# Side-chain requirements of a nanobody interface with peptide deformylase 2

A protein surface that mixes charged and aliphatic groups poses two chemical problems at once. A binder must fit the nonpolar side chains closely, and it must compensate every polar group from which it displaces water. A nanobody was varied against such a surface on peptide deformylase 2 from Vibrio cholerae. All structures and effects on binding described here came from computational prediction, with no laboratory measurement.

Target sequence: MAVLEILTAPDPRLRVQSKQVTDVASVQTLIDDLLDTLYATDNGIGLAAPQVGREEAIVVIDLSDNRDQPLVLINPKVVSGSNKEMGQEGCLSVPDYYADVERYTSVVVEALDREGKPLRIETSDFLAIVMQHEIDHLSGNLFIDYLSPLKQQMAMKKVKKHVKNRAR

Starting nanobody sequence: EVQLVESGGGVVQPGGSLRLSCAASGFTFSKSEMSWVRQAPGKGPEWVSSISPGGNTKMYADSVKGRFTISRDNSKNTLYLQMNSLRPEDTALYYCAKDAYPGRPSKRSSQGTLVTVSS

Here is the predicted structure of the unmutated complex.
């Protein structure tokens, strides 16, 4: 297992359309690496495969206090949503920038678990917001895409400054 | 000591309904994710459904979605499974578990309650 590099905007690999996983056995190491990468961050709660330069349709989430209850979603899809509200979001791939984004507060998601068995998740908890955010990555979407062009430019300036400061 | 006691099983015809209960003690039920797991004769355990501590997140195996509903009453330390449109393949020993997750069915620590669906 390995801790992978998390890509930051505007890396074009963040914009790819993820590929559906058909061989679940072949992605088990990637799933472990995604979790190791997530847990190596100070406070990350979710990570999608495009954020580490991979094209598989895989998301990992852990909202537990002890970071010991991972949720692995393969080929996830939001099948329904209700009750839109504004809420502040950030992203490991858009460091140092936070903004309000409108999301469904209640969703139904269907996916495969890491064993390849189908599952259905119905939630009105914060998990609803997190799944929508992470599933967007699988379509090449970042949360800043919902913002005005001016705010998108502000976000990119913040990311550029963050990356420059770390490079020294 | 964690104690889980299941009830509500029985014999029912296909298309019928049953409501299972799980009485919990020996831990803070309202802060625990709870699950239903089933084990058919001669087969390994199969995760069926889970519910978050607050009851606002529910997860279902594809084999039971739309037919089964998980719920909880934190004031009574009780977990429920409403089973509708029962099929012969739902025949199994059903048990509840603390902290079980999709793809990782918990080891059985209780007697369970038997559900038999037969014509």
């Amino acid at each position: 297992m390995a801790v992978l590099e998390i890509l930051t905007a505007p890396d074009p690999r963040l914009r790819v359309q993820s590929k559906q996983v058909t061989d679940v056995a072949s992605v088990q190491t990637l799933i472990d690496d995604l979790l190791d990468t997530l847990y190596a961050t100070d406070n990350g709660i979710g990570l999608a495969a495009p954020q580490v330069g991979r094209e598989e349709a895989i998301v990992v989430i852990d909202l537990s206090d002890n970071r010991d209850q991972p949720l692995v979603l393969i080929n996830p899809k939001v099948v329904s949503g209700s009750n839109k509200e504004m809420g502040q979001e950030g992203c490991l791939s858009v460091p140092d920038y936070y903004a309000d984004v409108e999301r469904y507060t209640s969703v139904v998601v269907e996916a495969l678990d890491r064993e390849g068995k189908p599952l259905r998740i119905e939630t009105s908890d914060f998990l609803a917001i997190v799944m929508q955010h992470e599933i967007d990555h699988l379509s090449g979407n970042l949360f800043i895409d919902y913002l005005s062009p001016l705010k998108q430019q502000m976000a990119m300036k913040k990311v550029k400054k963050h990356v420059k400061n770390r490079a020294r | 000591e964690v104690q889980l006691v299941e009830s509500g099983g029985g014999v029912v015809q296909p298309g019928g309904s049953l409501r299972l209960s799980c009485a919990a003690s020996g831990f803070t039920f309202s802060k625990s994710e709870m699950s239903w797991v089933r084990q058919a004769p001669g087969k390994g355990p199969e995760w069926v459904s889970s519910i978050s501590p607050g009851g606002n997140t529910k997860m279902y195996a594809d084999s039971v979605k739309g037919r089964f509903t998980i719920s909880r009453d934190n004031s009574k330390n009780t977990l429920y499974l409403q089973m509708n449109s029962l099929r012969p393949e739902d025949t199994a020993l059903y048990y509840c578990a603390k902290d079980a997750y999709p793809g990782r069915p918990s080891k059985r620590s209780s007697q369970g309650t038997l559900v038999t669906v037969s014509s």

Residues were numbered sequentially along each chain, without an antibody numbering scheme. Each mutant was made from, and compared with, the best design up to that point, termed the current lead. The first lead was the starting nanobody, which could not be placed on the target with confidence.

## 1. M59E

Bearing the M59E substitution, the binder was predicted to bind as poorly as the starting design. A flexible, nonpolar methionine in the strand following the second complementarity-determining region (CDR2) had become an acidic residue. Neither design adopted a reliable orientation, so no contacts could be compared, and the substitution was dropped.

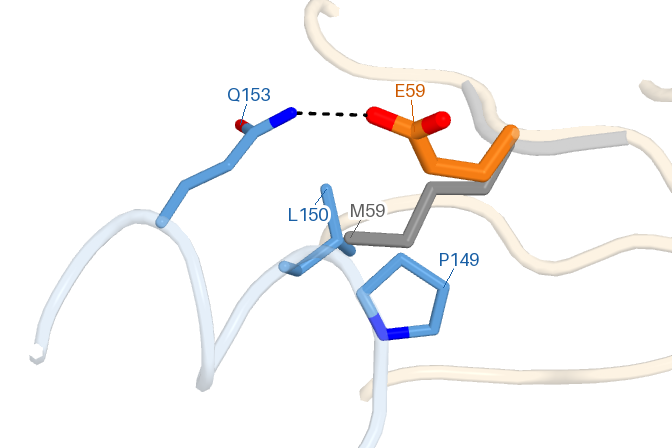
M59E near target P149, L150 and Q153, with the old binder laid onto the new pose (old side chain gray, new side chain orange, target residues blue). Only one of the repeated predictions is pictured each time, with dashes for its possible hydrogen bonds; the discussion ignores those that don't recur across predictions.

## 2. T57I

The T57I mutant represented no predicted change from the current lead. Isoleucine preserved the branched shape of this CDR2 threonine but removed its hydroxyl group. The binding mode remained unresolved, and threonine was kept.

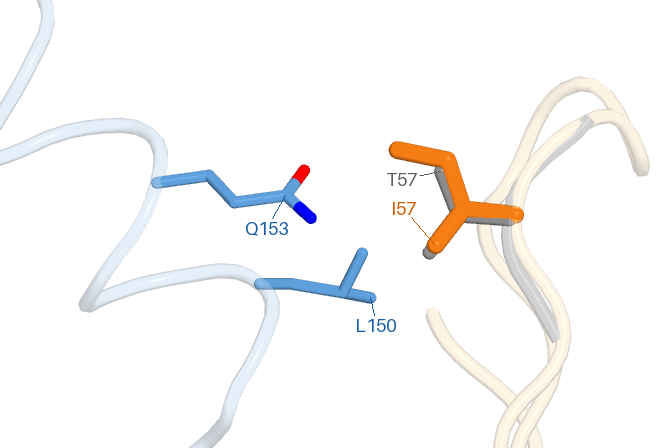
T57I near target L150 and Q153, with the old binder superposed on the new pose.

## 3. M59L/Y101T

Predicted binding after M59L/Y101T was as poor as before. The pair put a branched aliphatic residue at position 59 and exchanged an aromatic ring in CDR3 for a small polar side chain. Without a credible complex, neither change could be interpreted structurally, and neither was retained.

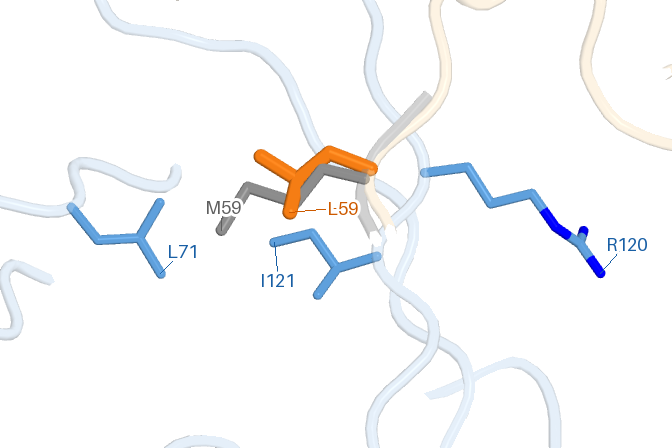
M59L with target L71, R120 and I121.

## 4. N56G

N56G left the nanobody a stronger binder in the prediction, and this mutant became the current lead. A defined complex emerged, in which the backbone of G56 in CDR2 formed hydrogen bonds with target T123 and with the backbone of target S124. Glycine's conformational freedom may have helped the loop approach the target in this sequence background, although the parent offered no dependable structure for comparison.

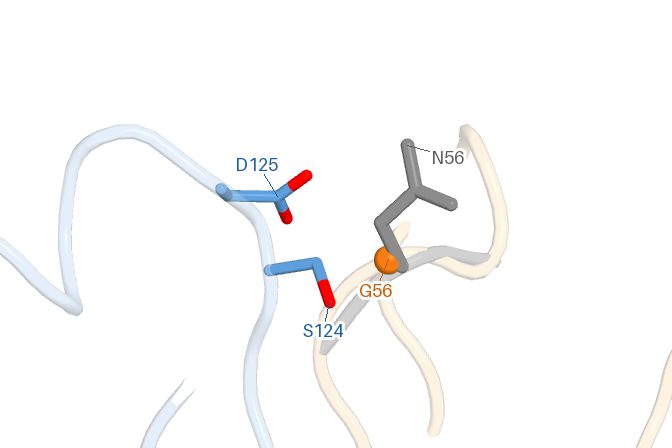
N56G with target S124 and D125.

## 5. M59L

Given M59L, binding was expected to be greatly diminished. In the current lead, M59 rested against target I121, whereas the leucine mutant had no reliable placement. Both residues are hydrophobic, so the difference probably lay in shape: unbranched methionine can extend and bend where leucine cannot. Methionine was kept.

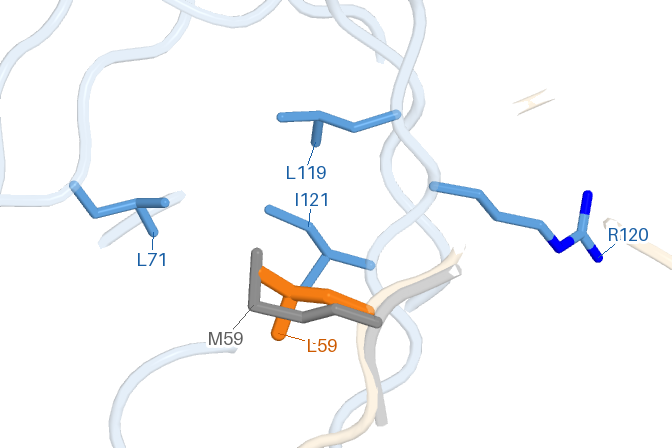
M59L with target L71, L119, R120 and I121.

## 6. G103N

Carrying G103N, the binder was predicted to bind with essentially unchanged strength. G103 in CDR3 had only grazed target E115, while asparagine lay against target D113 and R114. The added contact brought no evident benefit, perhaps because desolvating these polar groups offset it, and the substitution was not adopted.

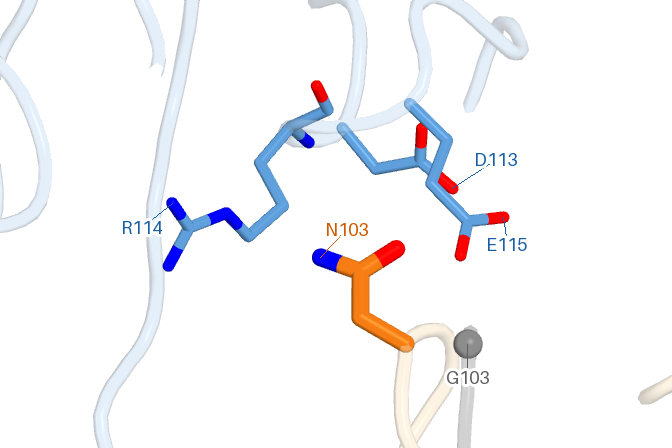
G103N with target D113, R114 and E115.

## 7. T57I

T57I marked a large predicted regression from the current lead. Binder T57 had packed against target T123, hydrogen-bonded to both T123 and D125, and made a further backbone hydrogen bond to D125. With isoleucine, the complex was no longer well defined. Loss of the hydroxyl was the likely cause, since a hydrocarbon side chain cannot satisfy these polar partners. Threonine stayed.

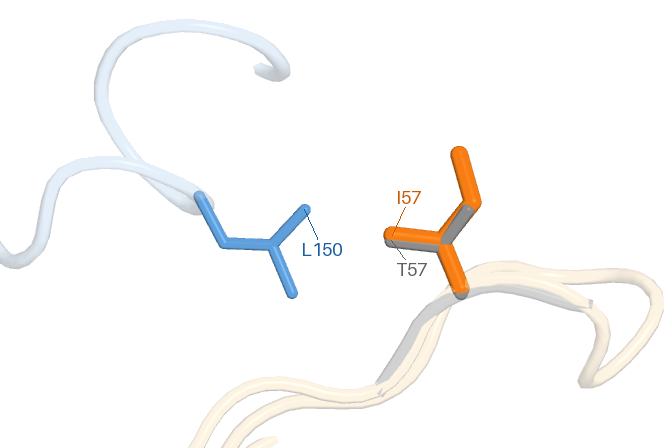
T57I near target L150, with the old binder overlaid on the new pose.

## 8. E33W/R104Q

Computed binding after E33W/R104Q was greatly improved, and both substitutions passed into the current lead. Position 33, at the end of CDR1, made only marginal contact with target Q69 as either glutamate or tryptophan. Position 104 in CDR3 had no persistent target contact before or after. Direct contacts therefore did not explain the gain. Each substitution removed a charge, which might have altered electrostatics or loop conformation, but their contributions could not be separated.

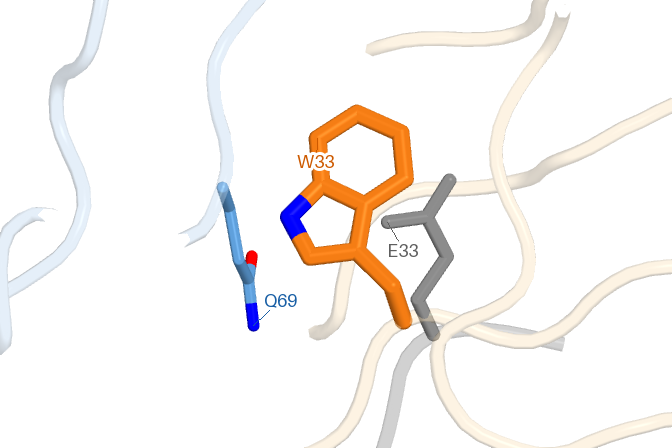
E33W with target Q69.

## 9. Y101L

Y101L left the nanobody about equally good as a predicted binder. Leucine packed against target Q69, as tyrosine had, suggesting that the ring was dispensable in this background. Binder D99 gained packing and a hydrogen bond with target Q69, and binder Q104 bonded to the backbone of target D68, while binder Y60 lost its packing against target E122. These exchanges gave no net advantage, and tyrosine was retained.

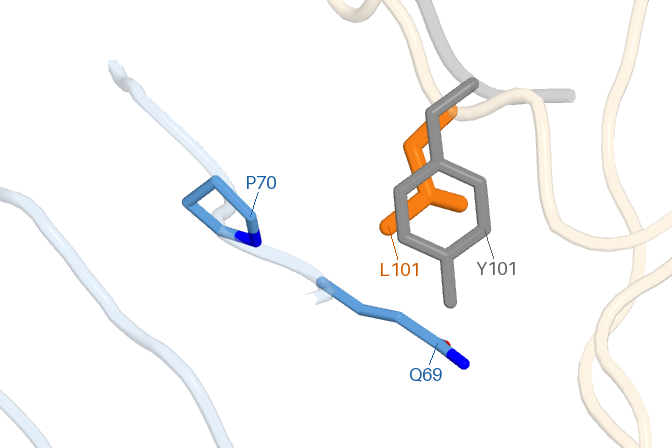
Y101L with target Q69 and P70.

## 10. W33Q

Given W33Q, improved binding was expected, and the mutant became the current lead. Glutamine, like tryptophan, merely brushed target Q69. Elsewhere, the backbone of binder G103 gained a hydrogen bond to target D113, and binder Y60 ceased to pack against target E122. The benefit may thus have been indirect, with the smaller neutral residue letting CDR3 settle differently. An aromatic ring was evidently not required at position 33.

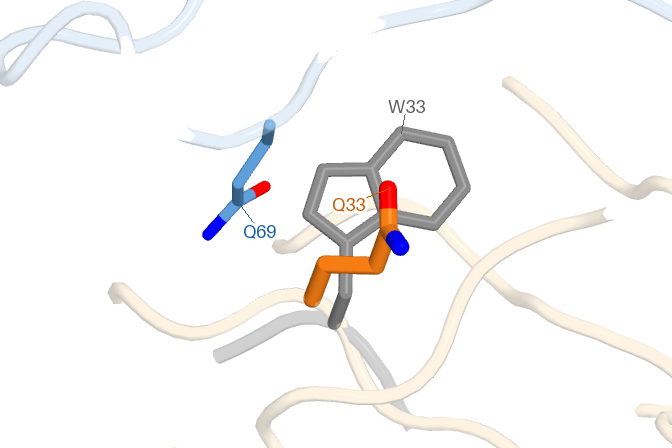
W33Q with target Q69.

## 11. S52K/G56N

Bearing S52K/G56N, the binder was predicted to bind far less strongly. In the current lead, S52 hydrogen-bonded to target D125 and G56 paired backbone to backbone with target S124, but the double mutant could not be positioned reliably. Although lysine complements aspartate in charge, it may have been too long for a space occupied by serine. This mutant alone could not apportion the loss, and both substitutions were discarded.

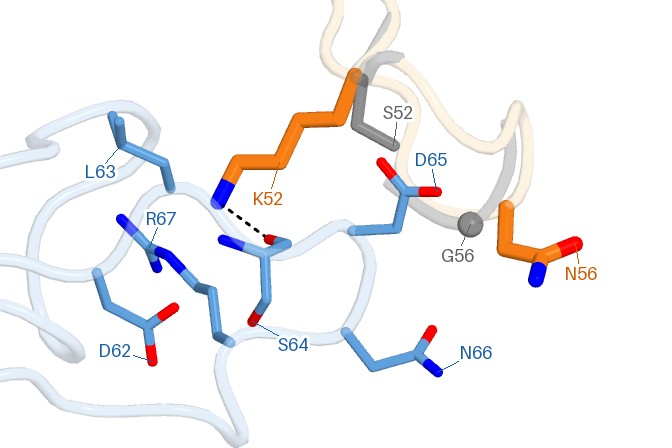
S52K/G56N near target D62, L63, S64, D65, N66 and R67, with the old binder laid onto the new pose.

## 12. G103S

G103S was a large computed step back from the current lead and was rejected. Serine lay against target D113 and E115, but the backbone hydrogen bond to D113 disappeared. Binder D62 also lost its backbone pairing with target P118, and binder K65 and Y101 lost their packing against target R120 and P70, respectively.

New hydrogen bonds, from binder D99 to target Q69 and from binder Y101 to the backbone of target D68 and Q69, did not compensate. Even a small side chain here appeared to shift the wider interface.

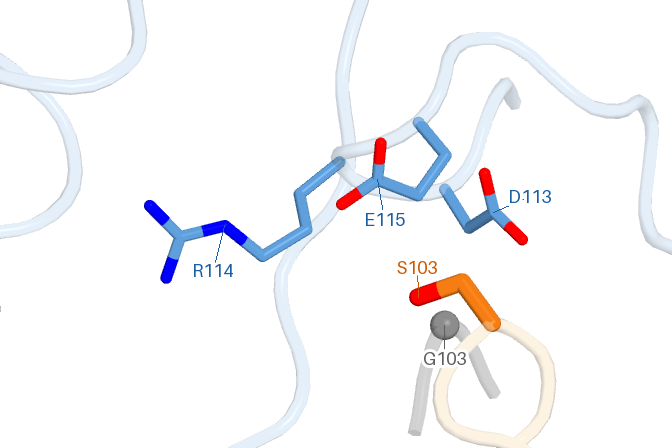
G103S with target D113, R114 and E115.

## 13. G56N

Modelled binding after G56N was approximately unchanged, so the current lead kept glycine. Asparagine preserved the backbone hydrogen bond with target S124 and added packing and a hydrogen bond with target D125, while binder Y101 lost contact with target P70. Glycine's earlier advantage therefore seemed to depend on the rest of the sequence. Because G56N alone was tolerated, S52K was the probable source of the loss in mutant 11.

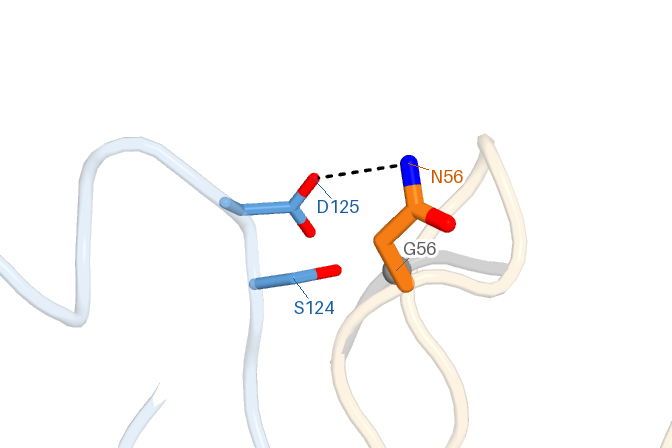
G56N with target S124 and D125.

## 14. G103N

G103N left the nanobody a much weaker predicted binder and was not kept. Asparagine contacted target D113, R114 and E115 but forfeited the backbone hydrogen bond to D113. Binder Y101 traded its packing against target P70 for hydrogen bonds to the backbone of target D68 and Q69, and binder Y60 regained contact with target E122. The same substitution had been neutral in mutant 6, plausibly because that earlier lead had no such bond to D113 to lose.

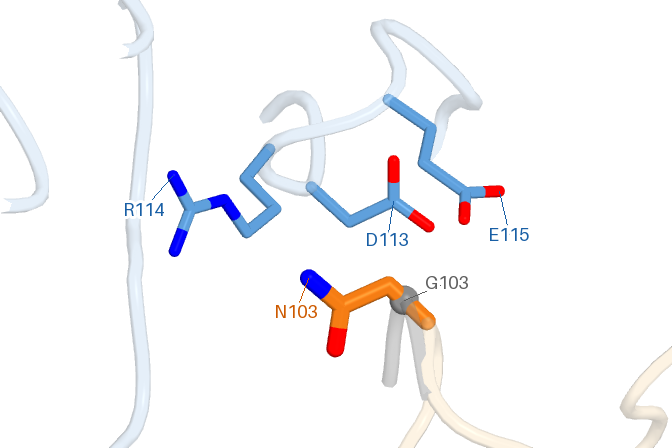
G103N beside target D113, R114 and E115.

## 15. M59W

Given M59W, sharply diminished binding was expected. Binder M59 had nestled against target L71 and I121, and with tryptophan no trustworthy complex was obtained. The rigid indole was probably too bulky for this aliphatic patch. Together with the leucine result, this suggested that hydrophobicity alone was insufficient, and methionine remained.

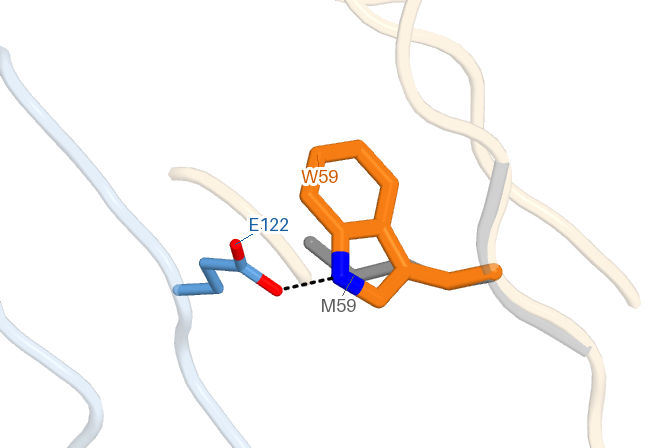
M59W near target E122, with the old binder superposed on the new pose.

## 16. Y101L

With the Y101L substitution, the binder was predicted to bind less strongly, and tyrosine was kept. Y101 had rested on target P70, whereas leucine touched both Q69 and P70. Binder Y60 gained packing against target E122, and binder D99 a hydrogen bond to target Q69. These additions did not explain the decline. Aromatic rings stack favorably on proline, so tyrosine may have mattered more here than in the parent of mutant 9, where its partner was Q69.

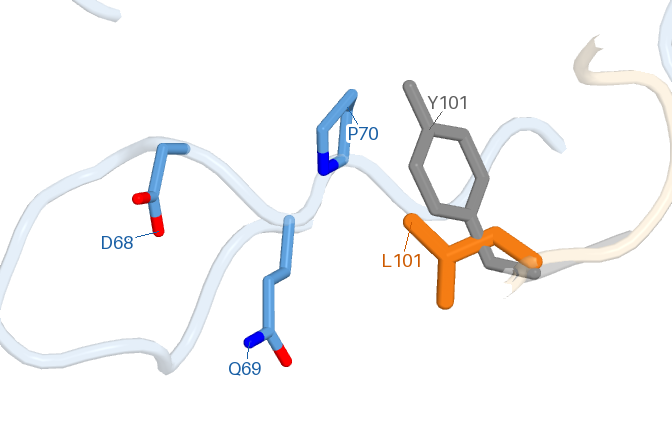
Y101L with target D68, Q69 and P70.

## 17. P102M

P102M represented a large predicted regression from the current lead and was discarded. Binder P102 had packed against target L119, but the methionine mutant lacked a dependable orientation. Proline offers a compact nonpolar surface while restricting the backbone, and flexible methionine may have compromised both the fit and the shape of CDR3.

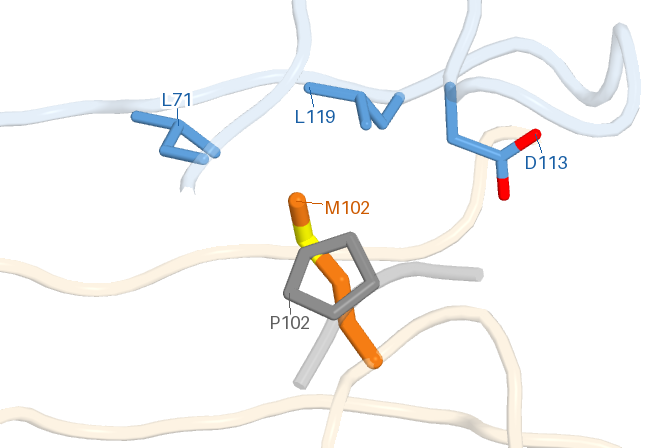
P102M with target L71, D113 and L119.

## The best design and the preferences of the site

The best design was mutant 10, which differed from the start by E33Q/N56G/R104Q. It had a confidently modelled interface and far better predicted binding than the starting nanobody.

Final sequence: EVQLVESGGGVVQPGGSLRLSCAASGFTFSKSQMSWVRQAPGKGPEWVSSISPGGGTKMYADSVKGRFTISRDNSKNTLYLQMNSLRPEDTALYYCAKDAYPGQPSKRSSQGTLVTVSS

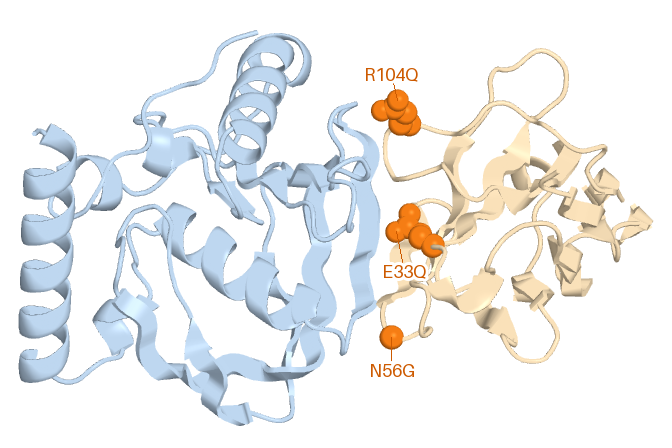
The final complex, with the target pale blue, the binder pale orange and the side chains that differ from the start as orange spheres.

The predictions favored a binder that paired its backbone along the target segment from P118 to S124. Binder G56, K58, Y60 and D62 bonded in this way to target S124, E122, R120 and P118, respectively. Binder W47 packed against target L119, and binder K65 formed a salt bridge with target E110 while lying against R120, although neither binder position was varied.

Among side chains, the predictions favored small hydroxyl-bearing residues at binder positions 52 and 57, facing target D125, and flexible methionine at 59, against target L71 and I121. In CDR3 they favored tyrosine at 101 on target P70, proline at 102 on target L119, and glycine at 103, whose backbone bonded to target D113. Glutamines at 33 and 104 accompanied the best result with little direct contact, and in their presence position 56 accepted glycine or asparagine.

The predictions argued against a long side chain at 52, loss of the hydroxyl at 57, branching or bulk at 59, and replacement of residues 101 to 103 once CDR3 was seated in this way. Additional contacts were a poor guide to predicted binding when they came at the expense of existing backbone hydrogen bonds.